# Recognition of an EfeO-type cupredoxin-like domain by an antibody Fv

The target was an EfeO-type cupredoxin-like domain-containing protein from Actinomycetota, of which the sequence may represent a single domain.

Target sequence: MRSKTAIRKPVGSIGAVVATALLAGACGGGSGSSSVAVEPEDGVLRIVADDTHDFDADAYVVSAGELRVDYVQSGFQNHTLVIEGIEDQMRLEVENGGRDSGTVTLQPGRYIIYCDVAGHRDGGMEARLLVE

Starting antibody Fv: VH: QVQLQQSGPELVRPGVSVKISCKGSGHDSDNYVMHWVRQSHVKSLEWIGVIFVLFDKINYNQRFKGKATMTVDKSSSTAYLELARLTSEDSAIYYCSRNEYYGGELTMYWGQGTTLTVSS VL: DIMLTQSPLSLPVSLGDQASISCRSSQGLLFSDGNTYLEWYLQKPGQSPKLLIYKVSNRYSGVPDRFSGSGSGTDFILKISRVEAEDLGVYYCFQINPDSFTFGGGTKLEIK

Predicted structure:
């Protein structure tokens, strides 16, 4: 059974005080977060969005090589999934309880995945993709 | 090619409950959304609610909370709508609709409708 | 609740005419993802509704190009460039907001 935890980054510093946090929407609110990295199951990495600006985990860990990704929306909002620096290699899009899937070939390294809908990344919709 | 087959017409007395089924046929996944709507002469089309089947997540129209209960049996590909404490105002044709979004493209299926008549 | 008001309630036409059906919402329909989830349906007598247009202007698979949707904010229009007999029936607009899914009251397209 897949974890249903929403990824929320702790607001470690409120250096940009309450007003900035409210404007950035960094604390989208949500329950059931996971601190462990999500790994592929049966060779497929599932990434889940909802109606917050967040993914279902803060980090994902995969092996180098070809990665199969299933991107699934548990809510209504349109969200995308891209990998920083190689956005042209895979762009997945979900909305209204739907899904999308794709493949990408990755070298070992640390990557960032994010949603490229305007304002969503700034609102916290990004996560680490660790390729080993 | 999903086809949705709803249960047959119901004639019931006020105060009872009824459960309408919507069975999908064809090869199927659980990654879809199921809507329920009803249609009467007086109020025309009304949205009852939606279930995100993969996640068992349900959103009801506020007007139908306490009246309607939606469930899905994934093993039989059958959605159910239960309506409680029926009155004549619940007489309508009830439709299920299955929506599938994949990569931003929508595929939609409708059941044939189930006529519910509540008479004293 | 978001209310949708359609006009006209009845639209008599001759075959080959252009038809326009209006849907006005009680508030803006721009969703937080930058999309507007407004749909148009046709219901023929004795049938379930059939999707024509989604996201304001996207024609559903198999829908003829004589159907077009447009609009933004609170004002939306369905146009039929050349009405055919198969187009007769009742047209509904429908909007999607996470906690408010609402139909318009319908517009009957019928022969003069």
């Amino acid at each position: 059974m897949r974890s249903k935890t929403a990824i929320r980054k702790p607001v470690g510093s409120i250096g940009a005080v309450v007003a900035t946090a409210l404007l950035a929407g960094a604390c989208g609110g949500g329950s059931g977060s996971s601190s462990v990295a999500v790994e592929p199951e049966d060779g497929v990495l599932r990434i889940v969005a909802d109606d917050t600006h967040d993914f279902d985990a803060d980090a994902y860990v995969v092996s180098a090589g070809e990665l199969r990704v299933d991107y699934v929306q548990s809510g209504f909002q349109n969200h995308t999934l891209v990998i920083e620096g190689i956005e042209d290699q895979m762009r997945l899009e979900v909305e209204n309880g739907g899904r999308d899937s794709g493949t990408v070939t990755l070298q070992p390294g640390r990557y960032i995945i994010y949603c490229d809908v305007a304002g969503h990344r700034d609102g916290g919709m990004e996560a680490r993709l660790l390729v080993e | 090619q999903v086809q949705l087959q709803q249960s047959g017409p119901e004639l019931v007395r006020p105060g009872v409950s009824v459960k309408i089924s919507c069975k999908g046929s064809g090869h199927d996944s659980d990654n879809y959304v199921m809507h329920w709507v009803r249609q009467s002469h007086v109020k025309s089309l009304e949205w009852i609610g939606v279930i995100f089947v993969l996640f068992d997540k349900i959103n009801y129209n506020q007007r139908f909370k306490g009246k309607a209960t939606m469930t899905v049996d994934k093993s039989s590909s059958t959605a159910y709508l239960e309506l409680a404490r029926l009155t004549s105002e619940d007489s309508a044709i009830y439709y299920c609709s299955r929506n599938e979004y994949y990569g931003g493209e929508l595929t939609m299926y409708w059941g044939q409708g189930t006529t519910l008549t509540v008479s004293s | 609740d978001i209310m949708l008001t359609q006009s006209p309630l009845s639209l008599p036409v001759s075959l080959g005419d252009q038809a326009s059906i209006s849907c006005r919402s009680s508030q803006g329909l721009l969703f937080s993802d930058g999309n507007t989830y407004l749909e148009w349906y046709l219901q023929k007598p004795g049938q379930s509704p059939k999707l024509l247009i989604y996201k304001v202007s996207n024609r559903y698979s198999g829908v003829p190009d004589r159907f077009s949707g447009s609009g933004s904010g609170t004002d939306f229009i369905l146009k039929i460039s050349r009405v055919e007999a198969e187009d007769l029936g009742v047209y509904y607009c429908f909007q999607i907001n996470p906690d408010s899914f609402t139909f318009g009251g319908g517009t009957k397209l019928e022969i003069k």

The site centered on two target loops, Ser74 to Asn78 and Asn96 to Gly98, and their neighboring strands, which carried Val48, Val72, Glu95, Arg99 and Asp100. Numbering is sequential along each chain and follows no antibody scheme. Binder residues are marked heavy or light; unmarked residues belong to the target.

All structures and binding outcomes here were predicted, and none was measured. Each variant was made from and compared with the best design so far, called the reference.

## 1. Heavy Asn31Leu

Heavy Asn31Leu, in CDR-H1, left predicted binding about the same. The asparagine had packed against Arg99; leucine did likewise and also reached Val72. The added hydrophobic contact brought no evident benefit, and the starting design remained the reference.

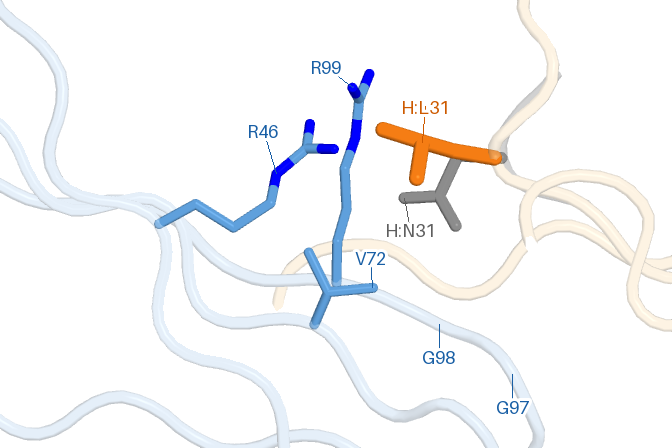
Heavy Asn31Leu is shown near Val72 and Arg99, with the old side chain gray, the new one orange and target residues blue. Only one of the repeated predictions is pictured each time, with dashes for its possible hydrogen bonds; the description keeps to bonds found in a majority of the models.

## 2. Light Pro98Ala

The calculation was indifferent to light Pro98Ala in CDR-L3. Proline had rested against Phe76, whereas alanine made no lasting contact. Elsewhere, heavy Tyr101 gained a hydrogen bond to Asn96. The proline's contact appeared dispensable, but the substitution was not kept.

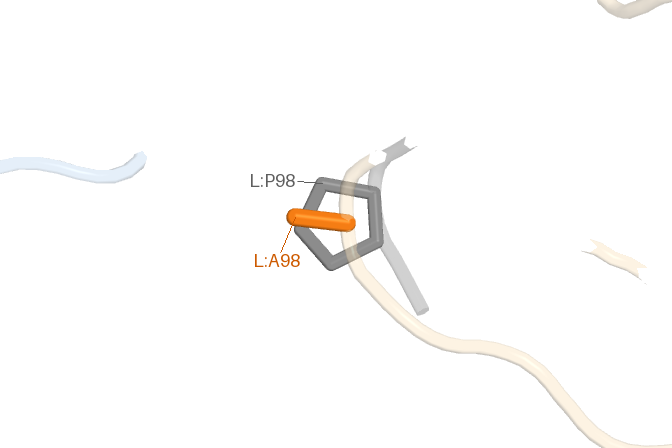
Light Pro98Ala is shown with the old binder laid onto the new pose and no target residue near enough to draw.

## 3. Heavy Tyr102Ser

With heavy Tyr102Ser, in CDR-H3, the variant scored level with the reference. The ring had lain against Arg99 and Asp100, while serine only grazed Arg99. The backbone hydrogen bond from heavy Gly103 to Arg99 also disappeared, as did some peripheral packing, although heavy Tyr101 now touched Val94. The contacts did not explain why these losses cost so little. Tyrosine stayed.

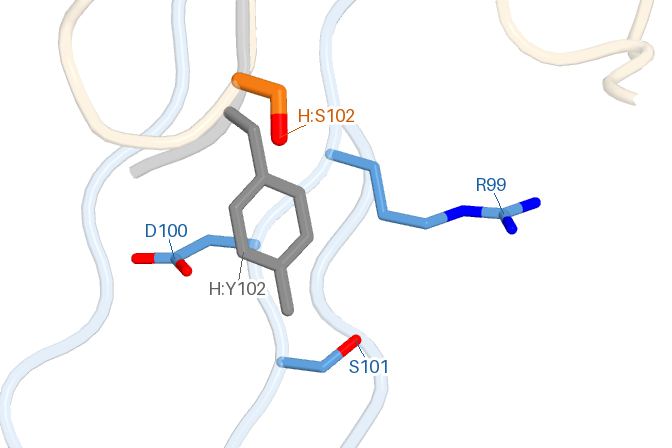
Heavy Tyr102Ser is shown beside Arg99, Asp100 and Ser101.

## 4. Heavy Gly103Ser and light Phe101Leu

Together, heavy Gly103Ser in CDR-H3 and light Phe101Leu in CDR-L3 were predicted to improve binding. Serine preserved the glycine's backbone hydrogen bond with Arg99 and added a hydrogen bond to Asp100, whose carboxylate is a natural partner for a hydroxyl. Leucine packed against Phe76, as phenylalanine had. Light Lys55 gained packing with Glu95 and light Pro98 with Asp51, while heavy Tyr102 lost touch with Asp100.

The new hydrogen bond was a plausible contributor, but neither substitution was tested alone, so the credit could not be divided. Both were carried forward.

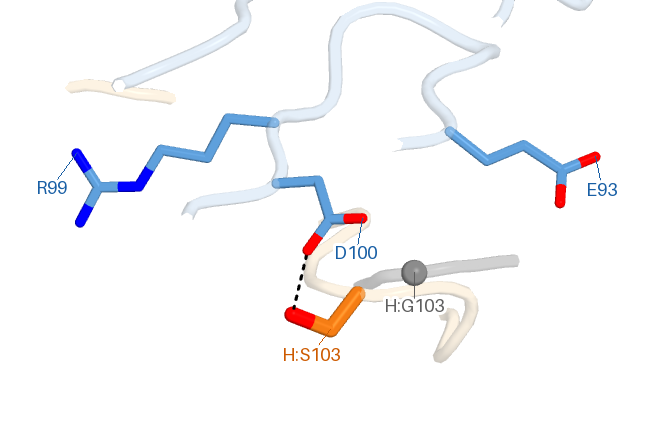
Heavy Gly103Ser is shown with Glu93, Arg99 and Asp100.

## 5. Light Tyr37Ala

Light Tyr37Ala, in CDR-L1, made little difference to predicted binding. Tyrosine had packed against Gln77 and hydrogen-bonded to the Asn78 backbone, and alanine did neither. Packing of heavy Val33 with Gly97 and of light Lys55 with Glu95 also lapsed. The tyrosine apparently mattered less than its contacts implied, though the reference retained it.

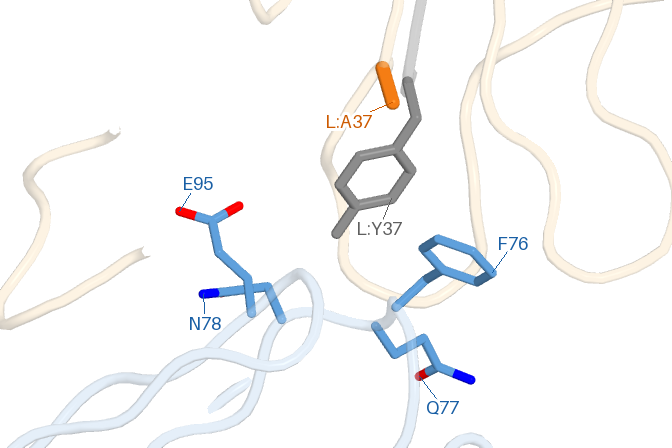
Light Tyr37Ala is shown near Phe76, Gln77, Asn78 and Glu95.

## 6. Heavy Phe52Arg

Heavy Phe52Arg, in CDR-H2, was disfavored by the calculation. Phenylalanine had bridged the two loops, covering Ser74, Gly75, Phe76 and Gly97. Arginine still packed against Gly75 and Phe76 and formed hydrogen bonds to the Gly75 backbone and Asn96, but gave up the packing with Ser74 and Gly97. Despite some new contacts nearby, heavy Lys57 and light Tyr37 lost their hydrogen bonds to the target backbone.

Glycines leave the main chain exposed, so a flat ring probably suited this surface better than a flexible, charged side chain. Phenylalanine was retained.

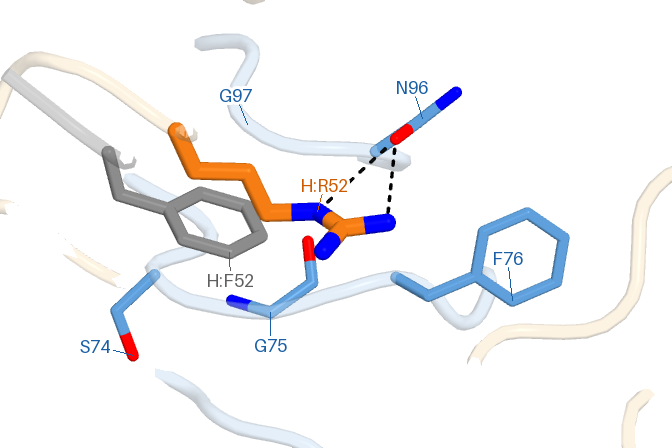
Heavy Phe52Arg is shown among Ser74, Gly75, Phe76, Asn96 and Gly97.

## 7. Heavy Tyr101Asn

The variant carrying heavy Tyr101Asn, in CDR-H3, scored above the reference and replaced it. Tyrosine had hydrogen-bonded to Glu95 and packed against Glu95 and Asn96. Asparagine relinquished these contacts, settled against Gly98 and kept the backbone hydrogen bond with Arg99. Heavy Lys57 also picked up a contact with Gly12. A compact side chain may have fitted this glycine-rich turn more easily, although the contacts alone did not establish why.

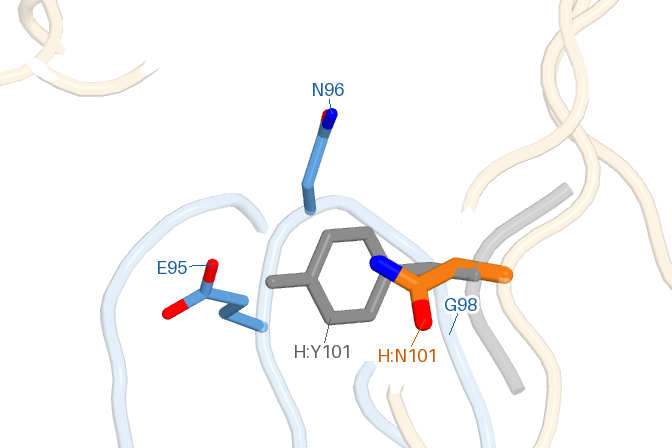
Heavy Tyr101Asn is shown next to Glu95, Asn96 and Gly98.

## 8. Heavy Asp56Asn

Heavy Asp56Asn, in CDR-H2, was neutral in the calculation and was set aside. Aspartate had only brushed Ser13, and asparagine had no consistent partner. Charge seemed unimportant at this edge of the interface.

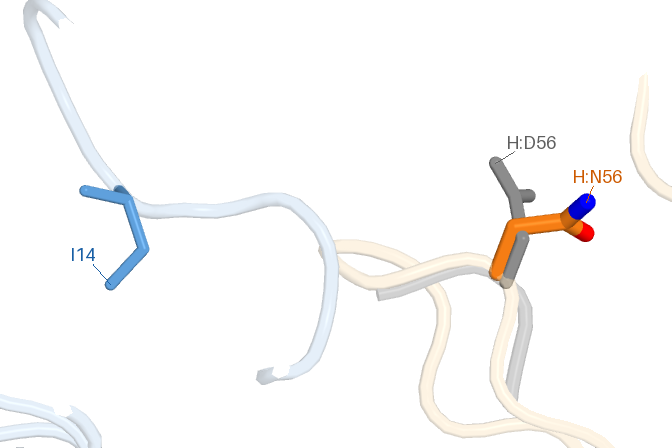
Heavy Asp56Asn is shown near Ile14.

## 9. Light Pro98Thr

Predicted binding was essentially unchanged by light Pro98Thr. In this reference the proline packed against Asp51; threonine merely skimmed Phe76, and heavy Phe55 lost contact with Val11. Like the earlier alanine, threonine suggested a tolerant position. Proline remained.

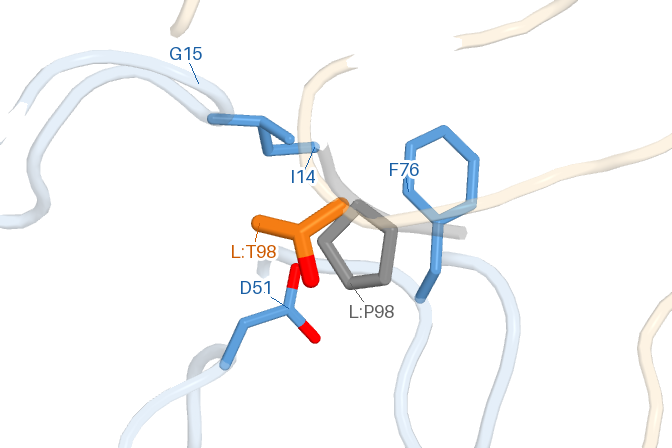
Light Pro98Thr is shown with Ile14, Gly15, Asp51 and Phe76.

## 10. Heavy Phe55Trp

Heavy Phe55Trp, in CDR-H2, was predicted to bind far worse and was discarded. Phenylalanine had occupied a largely hydrophobic patch formed by Val11, Val48, Val72 and Ser74. Tryptophan touched all of these and Arg46 as well, but heavy Val50 lost its packing with Phe76. The larger indole may have disturbed the seating of CDR-H2, though the contact changes were modest for so large a decline.

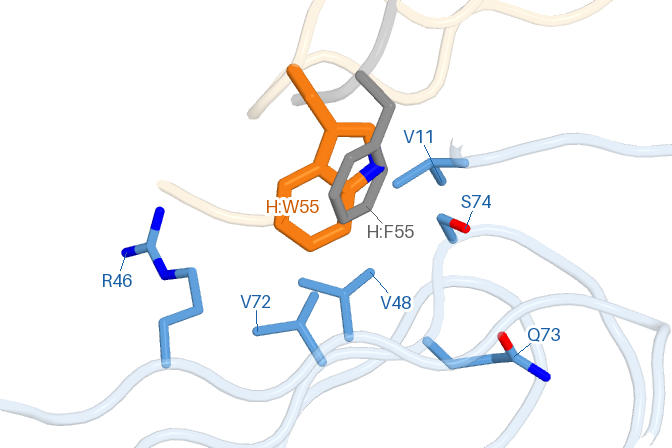
Heavy Phe55Trp is shown against Val11, Arg46, Val48, Val72 and Ser74.

## 11. Heavy Gly104Trp

The calculation disfavored heavy Gly104Trp in CDR-H3. Glycine had made no regular contact with the target, whereas tryptophan reached Glu93 and the pose shifted. Heavy Asn101 gained a hydrogen bond to the Glu95 backbone, but heavy Phe55 and heavy Lys57 parted from Val11 and Gly12. The loop may have needed glycine's small size or backbone freedom, and the reference stood.

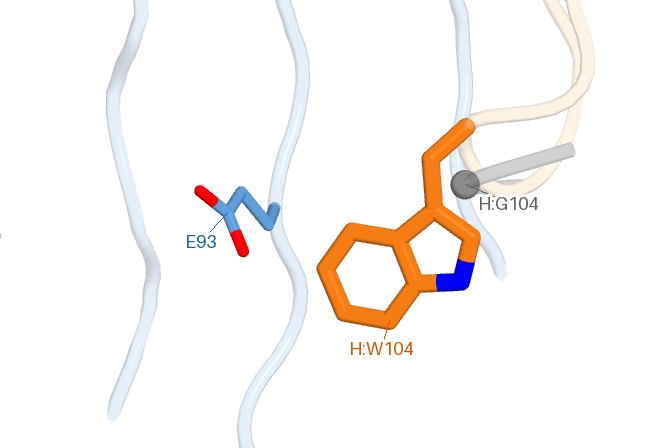
Heavy Gly104Trp is shown beside Glu93.

## 12. Light Phe31Leu

Light Phe31Leu, in CDR-L1, was predicted to bind better, and the variant became the reference. Both side chains packed against Gln77, but with leucine present the adjacent light Ser32 gained a hydrogen bond to that glutamine. The smaller side chain may have preserved the packing while letting its polar neighbor approach more favorably.

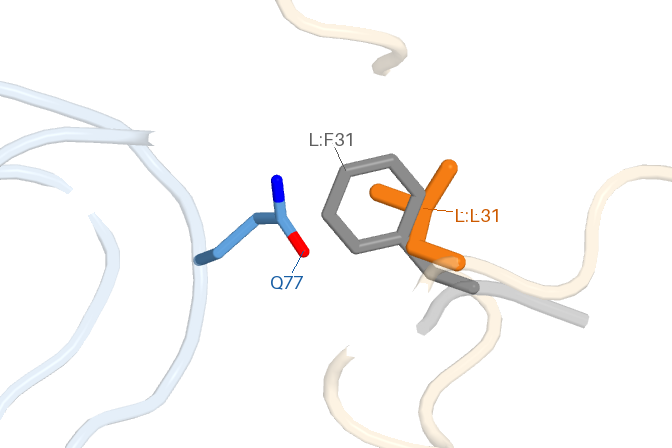
Light Phe31Leu is shown next to Gln77.

## 13. Heavy His35Tyr

Heavy His35Tyr, in CDR-H1, scored on a par with the reference. Histidine had packed against Phe76, while tyrosine made only glancing contact with Phe76 and Asn96. Heavy Asp30 gained a salt bridge with Arg99, and heavy Asn31 a hydrogen bond to the Gly97 backbone. Gains and losses may have balanced, and histidine was kept.

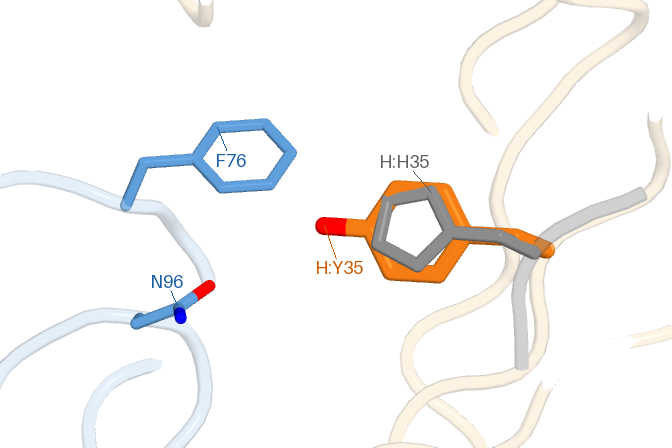
Heavy His35Tyr is shown with Phe76 and Asn96.

## 14. Heavy Phe55Tyr

Heavy Phe55Tyr was predicted to impair binding and was not adopted. Phenylalanine had packed against Val48, Val72 and Ser74. Tyrosine kept the valines, and both touched and hydrogen-bonded to Arg46, but it left Ser74 and the pose shifted. Tryptophan had also reached Arg46, so the two results suggested that this patch preferred a ring no larger or more polar than phenylalanine's.

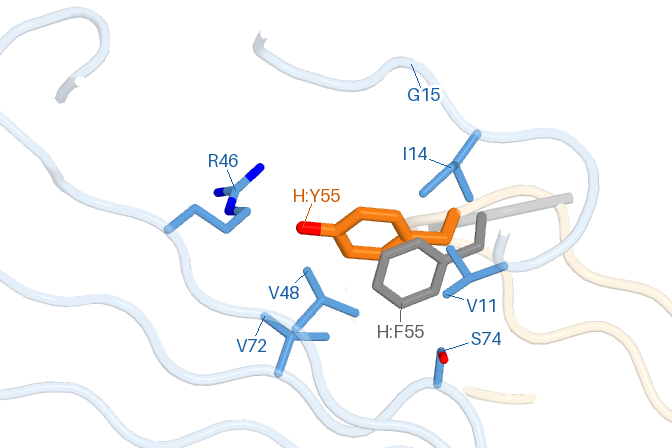
Heavy Phe55Tyr is shown near Arg46, Val48, Val72 and Ser74.

## 15. Light Asp33Asn

With light Asp33Asn, in CDR-L1, the variant scored far below the reference and was rejected. Aspartate had packed against Gln77 and Asn78, hydrogen-bonding through its own backbone to Gln77 and also to the backbone of Asn78. Asparagine stayed against Asn78 and hydrogen-bonded to it and to Glu93, but lost Gln77. Light Leu31 and light Ser32 lost Gln77 too, and the latter's backbone hydrogen bond to His120 vanished. Light Tyr37 gained packing with Glu95.

An amide replaces one accepting oxygen with a donor and removes the charge. This probably redirected the side chain and unsettled the loop's hold on Gln77.

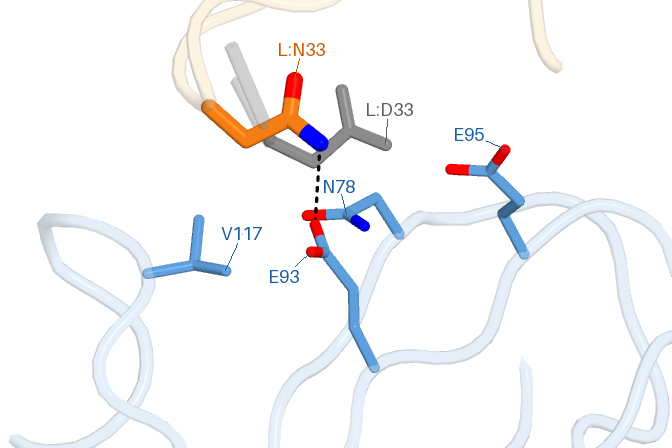
Light Asp33Asn is shown with Asn78, Glu93, Glu95 and Val117, with the old binder laid onto the new pose.

## The resulting design

The best design overall was variant 12, which carried heavy Tyr101Asn and Gly103Ser with light Phe31Leu and Phe101Leu. It was predicted to bind far better than the starting Fv, with a confidently modelled interface.

Final sequences: VH: QVQLQQSGPELVRPGVSVKISCKGSGHDSDNYVMHWVRQSHVKSLEWIGVIFVLFDKINYNQRFKGKATMTVDKSSSTAYLELARLTSEDSAIYYCSRNENYSGELTMYWGQGTTLTVSS VL: DIMLTQSPLSLPVSLGDQASISCRSSQGLLLSDGNTYLEWYLQKPGQSPKLLIYKVSNRYSGVPDRFSGSGSGTDFILKISRVEAEDLGVYYCFQINPDSLTFGGGTKLEIK

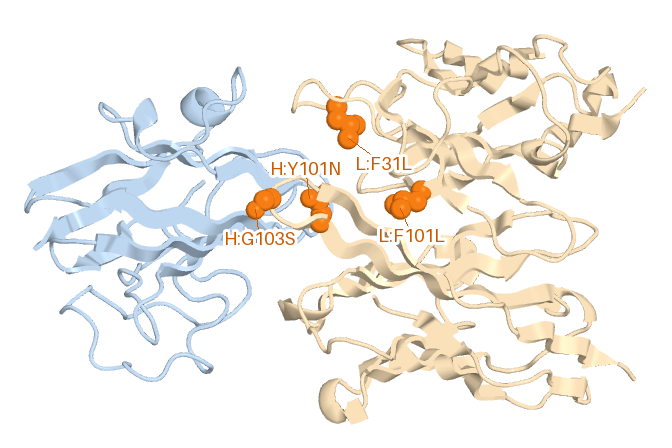
The final complex is shown with the target pale blue, the binder pale orange and the side chains that differ from the start as orange spheres.

## What the target asked of a binder

The predictions favored phenylalanine at heavy 52, across the loops containing Gly75 and Gly97, and at heavy 55, against Val48 and Val72. At Gln77 and Asn78 they favored aspartate at light 33, with leucine at light 31 beside the hydrogen-bonding light Ser32. Along Gly98 to Asp100 they favored compact polar residues that paired with the Arg99 backbone: asparagine at heavy 101 and serine at heavy 103. The serine was supported only jointly with light Leu101, which helped surround Phe76.

Heavy 31, 35, 56 and 102 and light 37 and 98 tolerated the substitutions tried, without predicted gain. The calculations argued against arginine at heavy 52, a larger or more polar ring at heavy 55, bulk at heavy 104, and an amide in place of the carboxylate at light 33. Each of these made a new contact yet was predicted to bind worse, suggesting that preserving the fit of the loops mattered more than reaching additional target residues.